# A helical minibinder on a pentapeptide repeat protein

The binder covered a face of a pentapeptide repeat-containing protein from Hyphomicrobium, where neighbouring strands presented valine, leucine and alanine side chains bordered by charged residues.

Target sequence: MLIEDELFNEDHPPPRAFSDEWRDCVIRRTTIDAATLEGLSFDGVMESCVITSSDFYWGHFNCALVARTRFEACRFPATSFRGCTFVDCEFIDCRFELCNMGGDCTIDDCVMAACRFVGCTWITKGPDCKRDVTRTRWLGCTQERCKGFDGMF

Starting binder, 71 residues: RVRTSDIMRIIEKHAERLSEDLLILMDNFVSAPPDGTIQREKIRTFFEILAEYSGGPNEVLDEILDEVMAQ

The predicted pose of the binder on its target:
């Protein structure tokens, strides 16, 4: 699925995609506001997007490339992140609850501002998994009952 | 889709022409998929982002991308 230069909101919601339709999806220069993306499985490309006030309940980000994208006031309840690459992204006022995050994710040149992490786990899988957080600013972030986040902020 | 083993081989062929920062990003990107393949459009987009990191068009990155996409 290819999505470019679109604006999605409550009156024009993004495609409802359970499981497979967001796989290998390429989404560029697109704004998503106030969307509920329940059960999203995303392993494609998200580039130059702005996502605001949206909810990713039971989301799965698997080896996704997310670049030059801003998430503002978004919630990631019970969301998993495995093998993802986040480059030049902003997460502003986001909430991560009961998330599983793979140790092979890359977070580079990002800003994490006023984000809350509750009950999240950073998972490491053997010697090939590494947590690579570089050139990233953590501004006013908090964590509660998290595992594997020690020393990150 | 392109096999990550082919991508890594091509990157290593040109490694001395690349900055350490780019090599780290490339290694992390190529090593992440558990099934050993990467979608061609994801590869293209990644290299576009790397070129911007390098201050714009980059001949070495273009050569690598061309070789990878020929696989």
């Amino acid at each position: 699925m290819l999505i470019e230069d679109e604006l999605f909101n409550e009156d024009h919601p993004p495609p409802r995609a359970f499981s497979d339709e967001w796989r290998d999806c390429v989404i560029r220069r697109t704004t998503i506001d106030a969307a509920t993306l329940e059960g999203l499985s995303f392993d494609g490309v998200m580039e130059s997007c702005v996502i605001t006030s949206s909810d990713f309940y039971w989301g799965h980000f698997n080896c996704a490339l997310v670049a030059r994208t801003r998430f503002e006031a978004c919630r990631f309840p019970a969301t998993s992140f495995r093998g993802c690459t986040f480059v030049d992204c902003e997460f502003i006022d986001c909430r991560f609850e009961l998330c599983n995050m793979g140790g092979d994710c890359t977070i580079d040149d990002c800003v994490m501002a006023a984000c809350r992490f509750v009950g999240c786990t950073w998972i490491t899988k053997g010697p090939d998994c590494k947590r690579d957080v570089t050139r990233t600013r953590w501004l006013g972030c908090t964590q509660e009952r998290c595992k594997g986040f020690d020393g990150m902020f | 889709r392109v096999r990550t083993s082919d991508i890594m081989r091509i990157i290593e062929k040109h490694a001395e022409r690349l900055s350490e920062d780019l090599l780290i990003l490339m290694d992390n990107f190529v090593s992440a998929p558990p099934d050993g393949t990467i979608q061609r459009e994801k590869i293209r987009t990644f290299f576009e982002i790397l070129a911007e990191y390098s201050g714009g068009p980059n001949e070495v990155l273009d050569e690598i991308l061309d070789e990878v996409m020929a696989q």

All structures and changes in binding were computed, and none was checked by measurement. Each variant was compared with the parent sequence, the best design up to that point. Mutations always refer to the binder, whose second and third helices made most of the contacts.

## Glu41Arg

The predicted affinity of Glu41Arg was compromised. In helix 3, Glu41 had rested against target Val26 and formed a salt bridge with target Arg28. The variant could not be placed reliably, perhaps because two positive charges now faced each other.

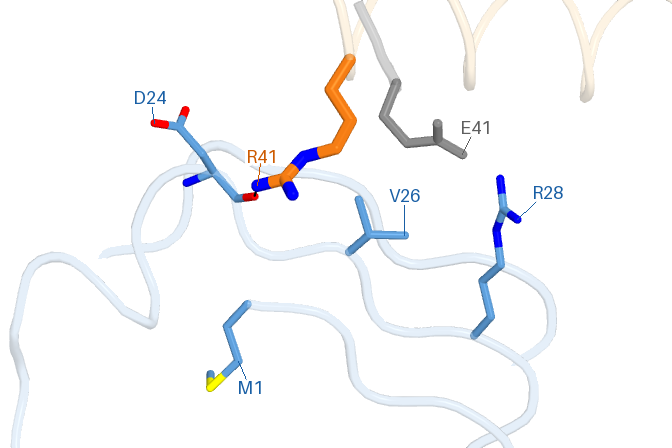
Glu41Arg near target Asp24, Val26 and Arg28, with the old side chain gray, the new one orange and target residues blue. Dashes in these pictures mark polar contacts in a single prediction; the discussion ignores those that don't recur across predictions.

## Ile24Leu/Ile49Val

Modelled binding after Ile24Leu/Ile49Val was on par with the parent's. Position 24 in helix 2 went from no stable contact to grazing target Lys130 and Asp132. In helix 3, the shorter Val49 lost target Ala67 but kept target Val87. The parent was retained.

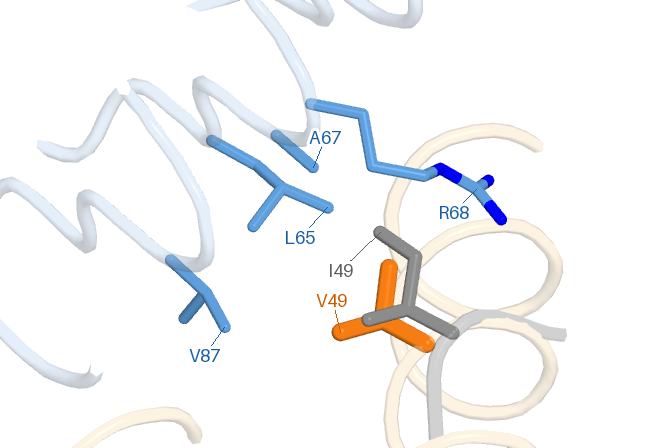
Ile49Val near target Leu65, Ala67, Arg68 and Val87.

## Gln39Ser/Ala51Lys

With Gln39Ser/Ala51Lys, predicted binding deteriorated, and no dependable pose emerged. The loop residue Gln39 had hydrogen-bonded to the backbone of target Asp24, which serine may have been too short to reach. Ala51 in helix 3 had made no lasting contact.

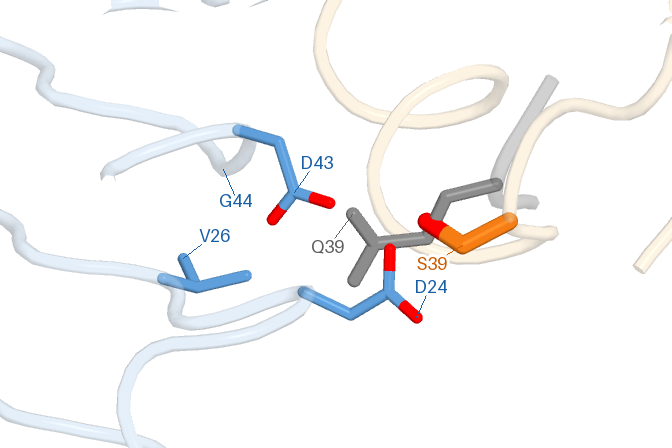
Gln39Ser near target Asp24, Val26, Asp43 and Gly44.

## Glu41Asp/Lys42His

In the model, Glu41Asp/Lys42His appeared to leave the binder worse at binding, with its position uncertain. Lys42 in helix 3 had hydrogen-bonded to the backbone of target Asp43 and Cys63. Both replacements were shorter, possibly disrupting those bonds and the salt bridge to target Arg28.

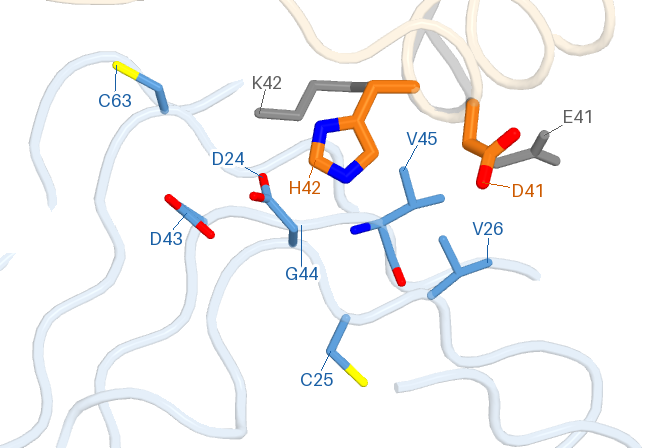
Glu41Asp/Lys42His laid onto the parent's pose, near target Val26, Asp43, Val45 and Cys63.

## Asn28Pro/Gln39Arg

Computed affinity was compromised by Asn28Pro/Gln39Arg, and the complex was poorly defined. Asn28 had hydrogen-bonded to target Asp132. Proline could not replace that bond and probably distorted helix 2, while arginine may have disturbed the loop's contact with target Asp24.

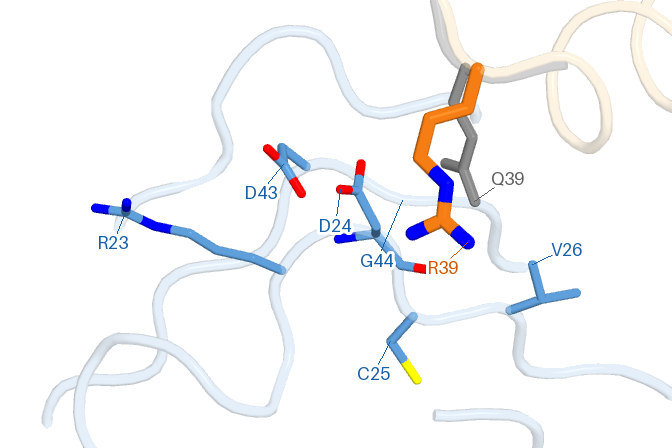
Gln39Arg laid onto the parent's pose, near target Arg23, Asp24 and Asp43.

## Lys42Val

Predicted binding after Lys42Val was far better than the parent's. Valine gave up lysine's backbone hydrogen bonds and touched only target Val45. The binder shifted, bringing its Asp21 against target Leu139 and its Ile24 against target Val111 and Arg137. The gain plausibly came from this reseating of helix 2 on nonpolar side chains. The variant became the parent.

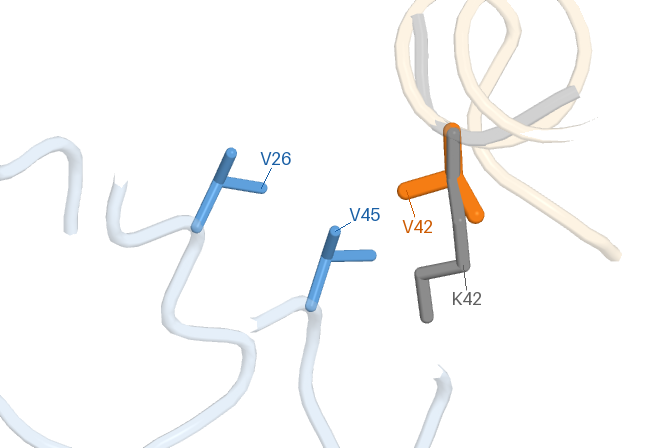
Lys42Val near target Val26 and Val45, with the old binder laid onto the new pose.

## Glu20Asn/Leu25Pro

With Glu20Asn/Leu25Pro, modelled binding deteriorated sharply, leaving no reliable pose. Glu20 had lacked stable contacts, whereas Leu25 had lain against target Val111 and Ala113. Proline, which has no backbone NH, may have broken helix 2 at that patch.

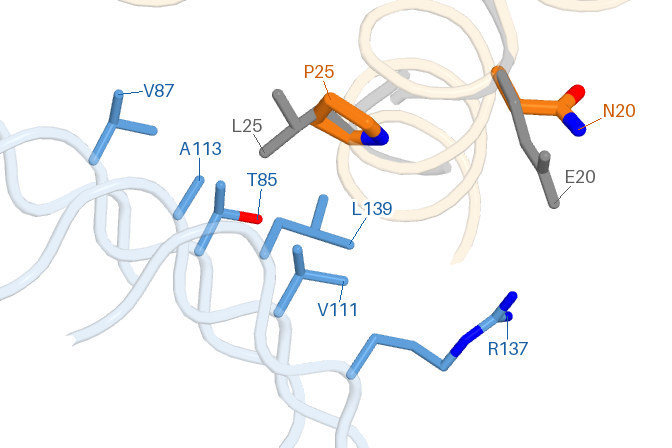
Glu20Asn/Leu25Pro laid onto the parent's pose, near target Val111, Ala113 and Leu139.

## Phe29Leu

Phe29Leu appeared to leave the modelled binder much worse at binding. Phe29 in helix 2 had only brushed target Leu65 and Thr85. Leucine made no lasting contact, and binder Tyr53 lost target Ala114. Such small changes hardly explained the drop, though the ring may have supported the binder's own packing.

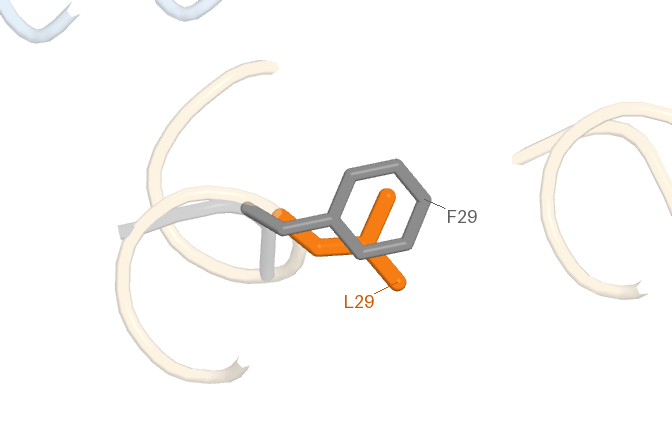
Phe29Leu with the old binder laid onto the new pose and no target residue close enough to draw.

## Asn28His/Ile49Glu

The predicted affinity of Asn28His/Ile49Glu was severely compromised, and its placement was uncertain. In the shifted parent, Asn28 had hydrogen-bonded to target Thr85 and the backbone of target Cys84, a fit histidine might not reproduce. Glu49 put a charge where isoleucine had covered the nonpolar target residues Leu65, Ala67 and Val87.

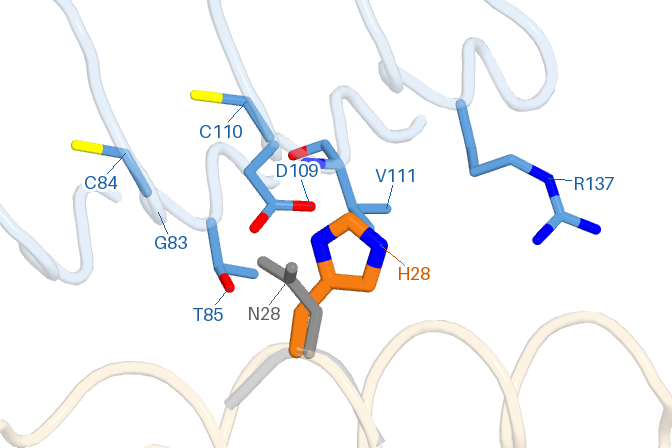
Asn28His laid onto the parent's pose, near target Cys84, Thr85 and Val111.

## Thr45Ile/Ala51Lys

Computed binding after Thr45Ile/Ala51Lys was better than the parent's. In helix 3, Ile45 traded threonine's hydrogen bond to target Arg28 for close packing against target Arg28, Val45 and Glu47, whose side chains all offer nonpolar carbon. Position 51 stayed out of steady contact, making Ile45 the likelier contributor, although it was not tested alone. Both mutations were carried forward.

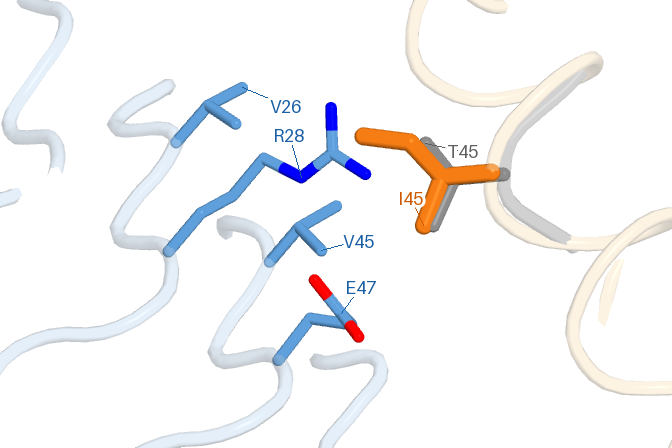
Thr45Ile near target Val26, Arg28, Val45 and Glu47.

## Asp21Tyr/Ile24Met

With Asp21Tyr/Ile24Met, predicted binding deteriorated greatly, and no trustworthy pose remained. Both original residues had met target Leu139, and Ile24 had also reached target Val111 and Arg137. A bulky ring and a longer, flexible chain may have crowded this patch.

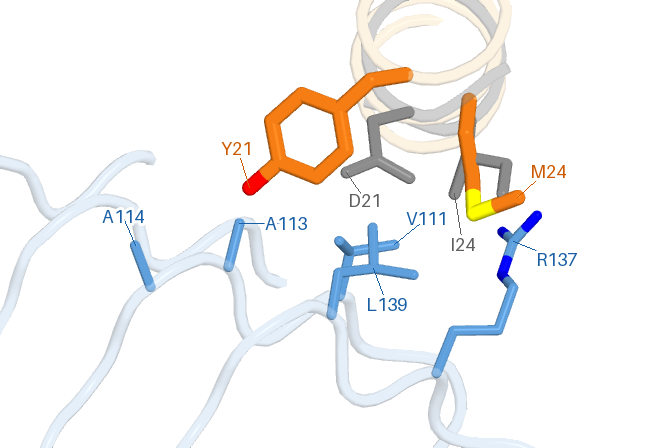
Asp21Tyr/Ile24Met near target Val111, Arg137 and Leu139.

## Leu25Ile

In the model, Leu25Ile appeared to make binding far worse, and the binder could not be located reliably. Leucine had contacted target Val111 and Ala113. Isoleucine branches closer to the backbone, a shape that may have fitted poorly in this parent.

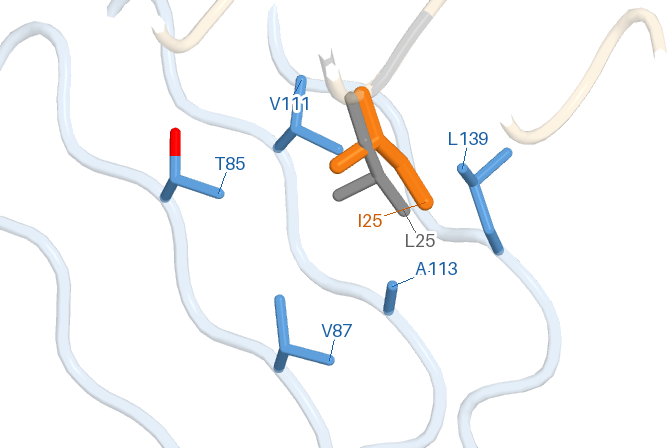
Leu25Ile laid onto the parent's pose, near target Val111, Ala113 and Leu139.

## Glu16Ser

Computed affinity was severely compromised by Glu16Ser, with no dependable pose. Glu16 in helix 1 had made no stable target contact, so the interface offered no explanation. Serine's lower helix propensity was one possible cause.

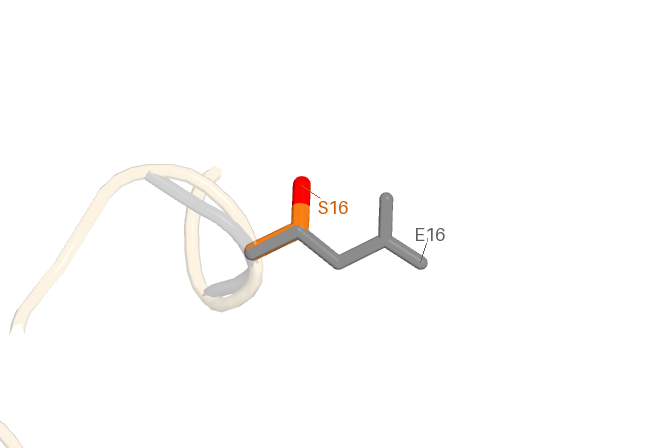
Glu16Ser laid onto the parent's pose, with no target residue close enough to draw.

## Leu25Ile/Val42Lys

Predicted binding after Leu25Ile/Val42Lys was better than the parent's. Ile25 kept target Ala113 and exchanged target Val111 for Leu139. Lys42 restored the hydrogen bonds to the backbone of target Asp43 and Cys63 while still touching target Val45. Binder Asn28 gained target Cys110, and binder Ile24 lost target Val111.

Leu25Ile alone had fared far worse, so lysine made the difference in this background, although removing it had helped the starting design. Its bonds may have paid off only when helix 2 was suitably seated. The variant became the parent.

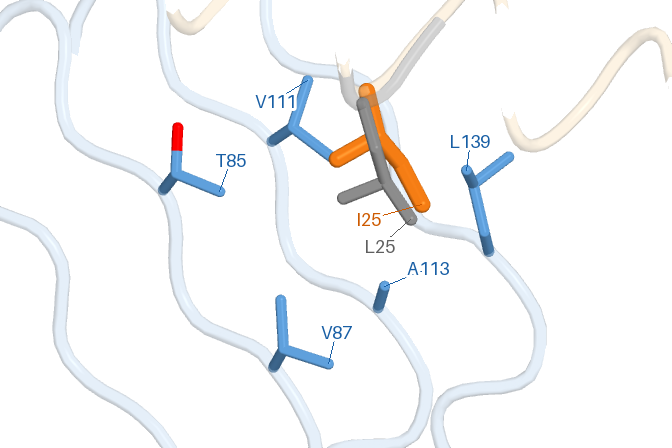
Leu25Ile near target Val111, Ala113 and Leu139.

## Pro34Leu/Ile49Leu

With Pro34Leu/Ile49Leu, modelled binding deteriorated steeply. The loop residue Pro34 had skimmed target Cys63, whereas leucine met target Arg82. Leu49 kept target Leu65 and Ala67 but lost Val87. Binder Ile25, Asn28 and Phe29 each lost a contact too, suggesting that one or both mutations had unsettled helix 2.

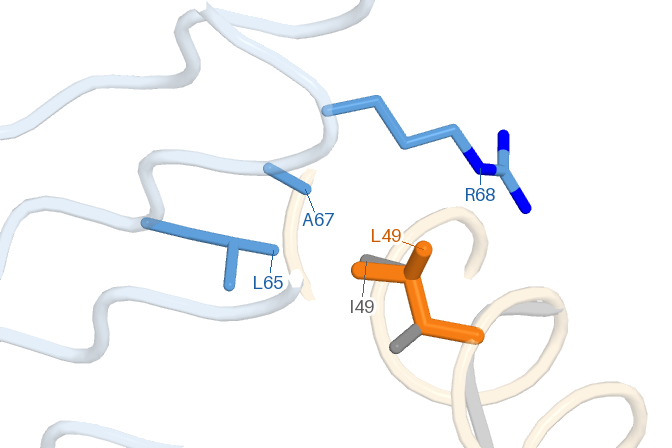
Ile49Leu near target Leu65, Ala67 and Arg68, with the old binder laid onto the new pose.

## Ile24Trp

Ile24Trp appeared to leave the modelled binder much worse at binding. Isoleucine had rested on target Arg137 and Leu139, while tryptophan lay against target Thr106, Asp108 and Arg131. The large ring probably did not fit the original site and settled for more polar neighbours.

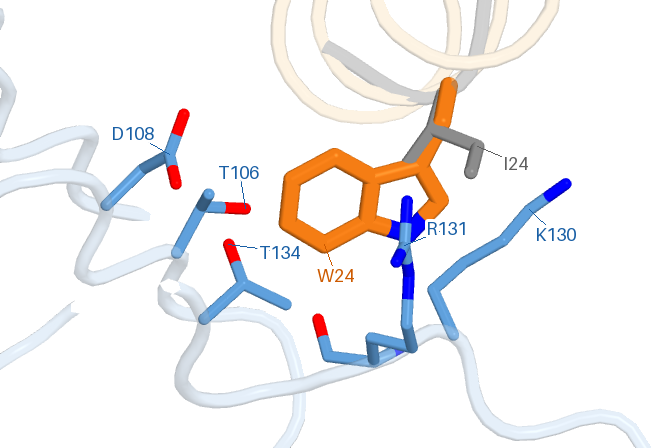
Ile24Trp near target Thr106, Asp108 and Arg131, with the old binder laid onto the new pose.

## Asn28Met/Phe46Val

The predicted affinity of Asn28Met/Phe46Val was severely compromised. Met28 touched target Gly83, Asp109, Cys110 and Val111 but lacked asparagine's hydrogen bonds to target Cys84 and Thr85. In helix 3, Val46 only grazed target Leu65, which phenylalanine had pressed against, and binder Ile25 lost target Leu139. Either mutation could have been responsible.

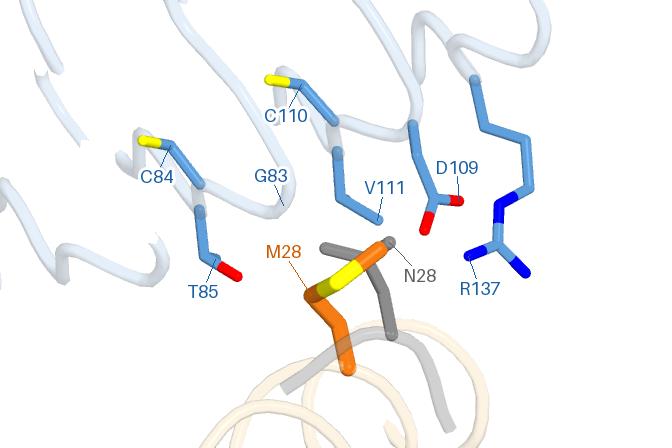
Asn28Met near target Gly83, Cys84, Thr85 and Val111.

## The final design and the target's preferences

The best design was the Leu25Ile/Val42Lys variant, which differed from the start by Leu25Ile/Thr45Ile/Ala51Lys. It had a confidently modelled interface and far better predicted binding than the starting binder.

Final binder: RVRTSDIMRIIEKHAERLSEDLLIIMDNFVSAPPDGTIQREKIRIFFEILKEYSGGPNEVLDEILDEVMAQ

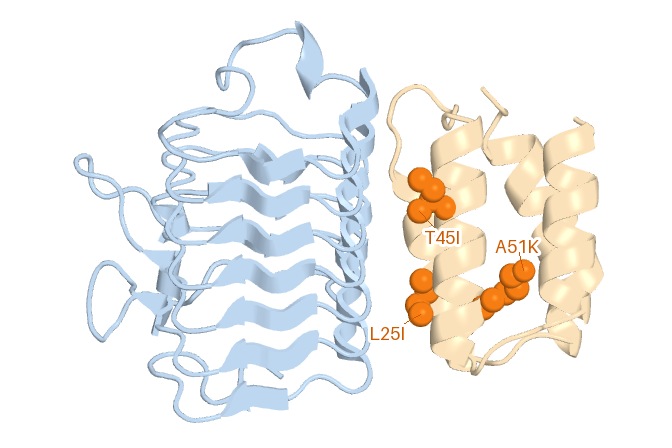
The whole final complex, with the target pale blue, the binder pale orange and side chains that differ from the start as orange spheres.

The predictions favored branched nonpolar side chains along the target's strands: binder Ile24 and Ile25 at target Leu139, Ile45 at target Arg28 and Val45, and Ile49 across target Leu65, Ala67 and Val87. Binder aromatics completed the surface, with Phe29 and Phe46 on target Leu65 and Tyr53 on target Val87, Ala113 and Ala114.

The favored polar residues had definite partners. Binder Asn28 hydrogen-bonded to target Cys84 and Thr85, and Lys42 to the target backbone at Asp43 and Cys63. Binder Arg1, Glu48 and Glu52 formed salt bridges with target Asp24, Arg28 and Arg68, respectively, though these were never varied.

The predictions disfavored tryptophan at binder position 24, leucine at 29, serine at 16 and, in the starting design, arginine at 41. Paired mutations also argued, less directly, against proline in helix 2, a charge at 49 and replacing Asn28. Positions 25 and 42 were best chosen together, since Ile25 was favored with Lys42 but strongly disfavored with Val42.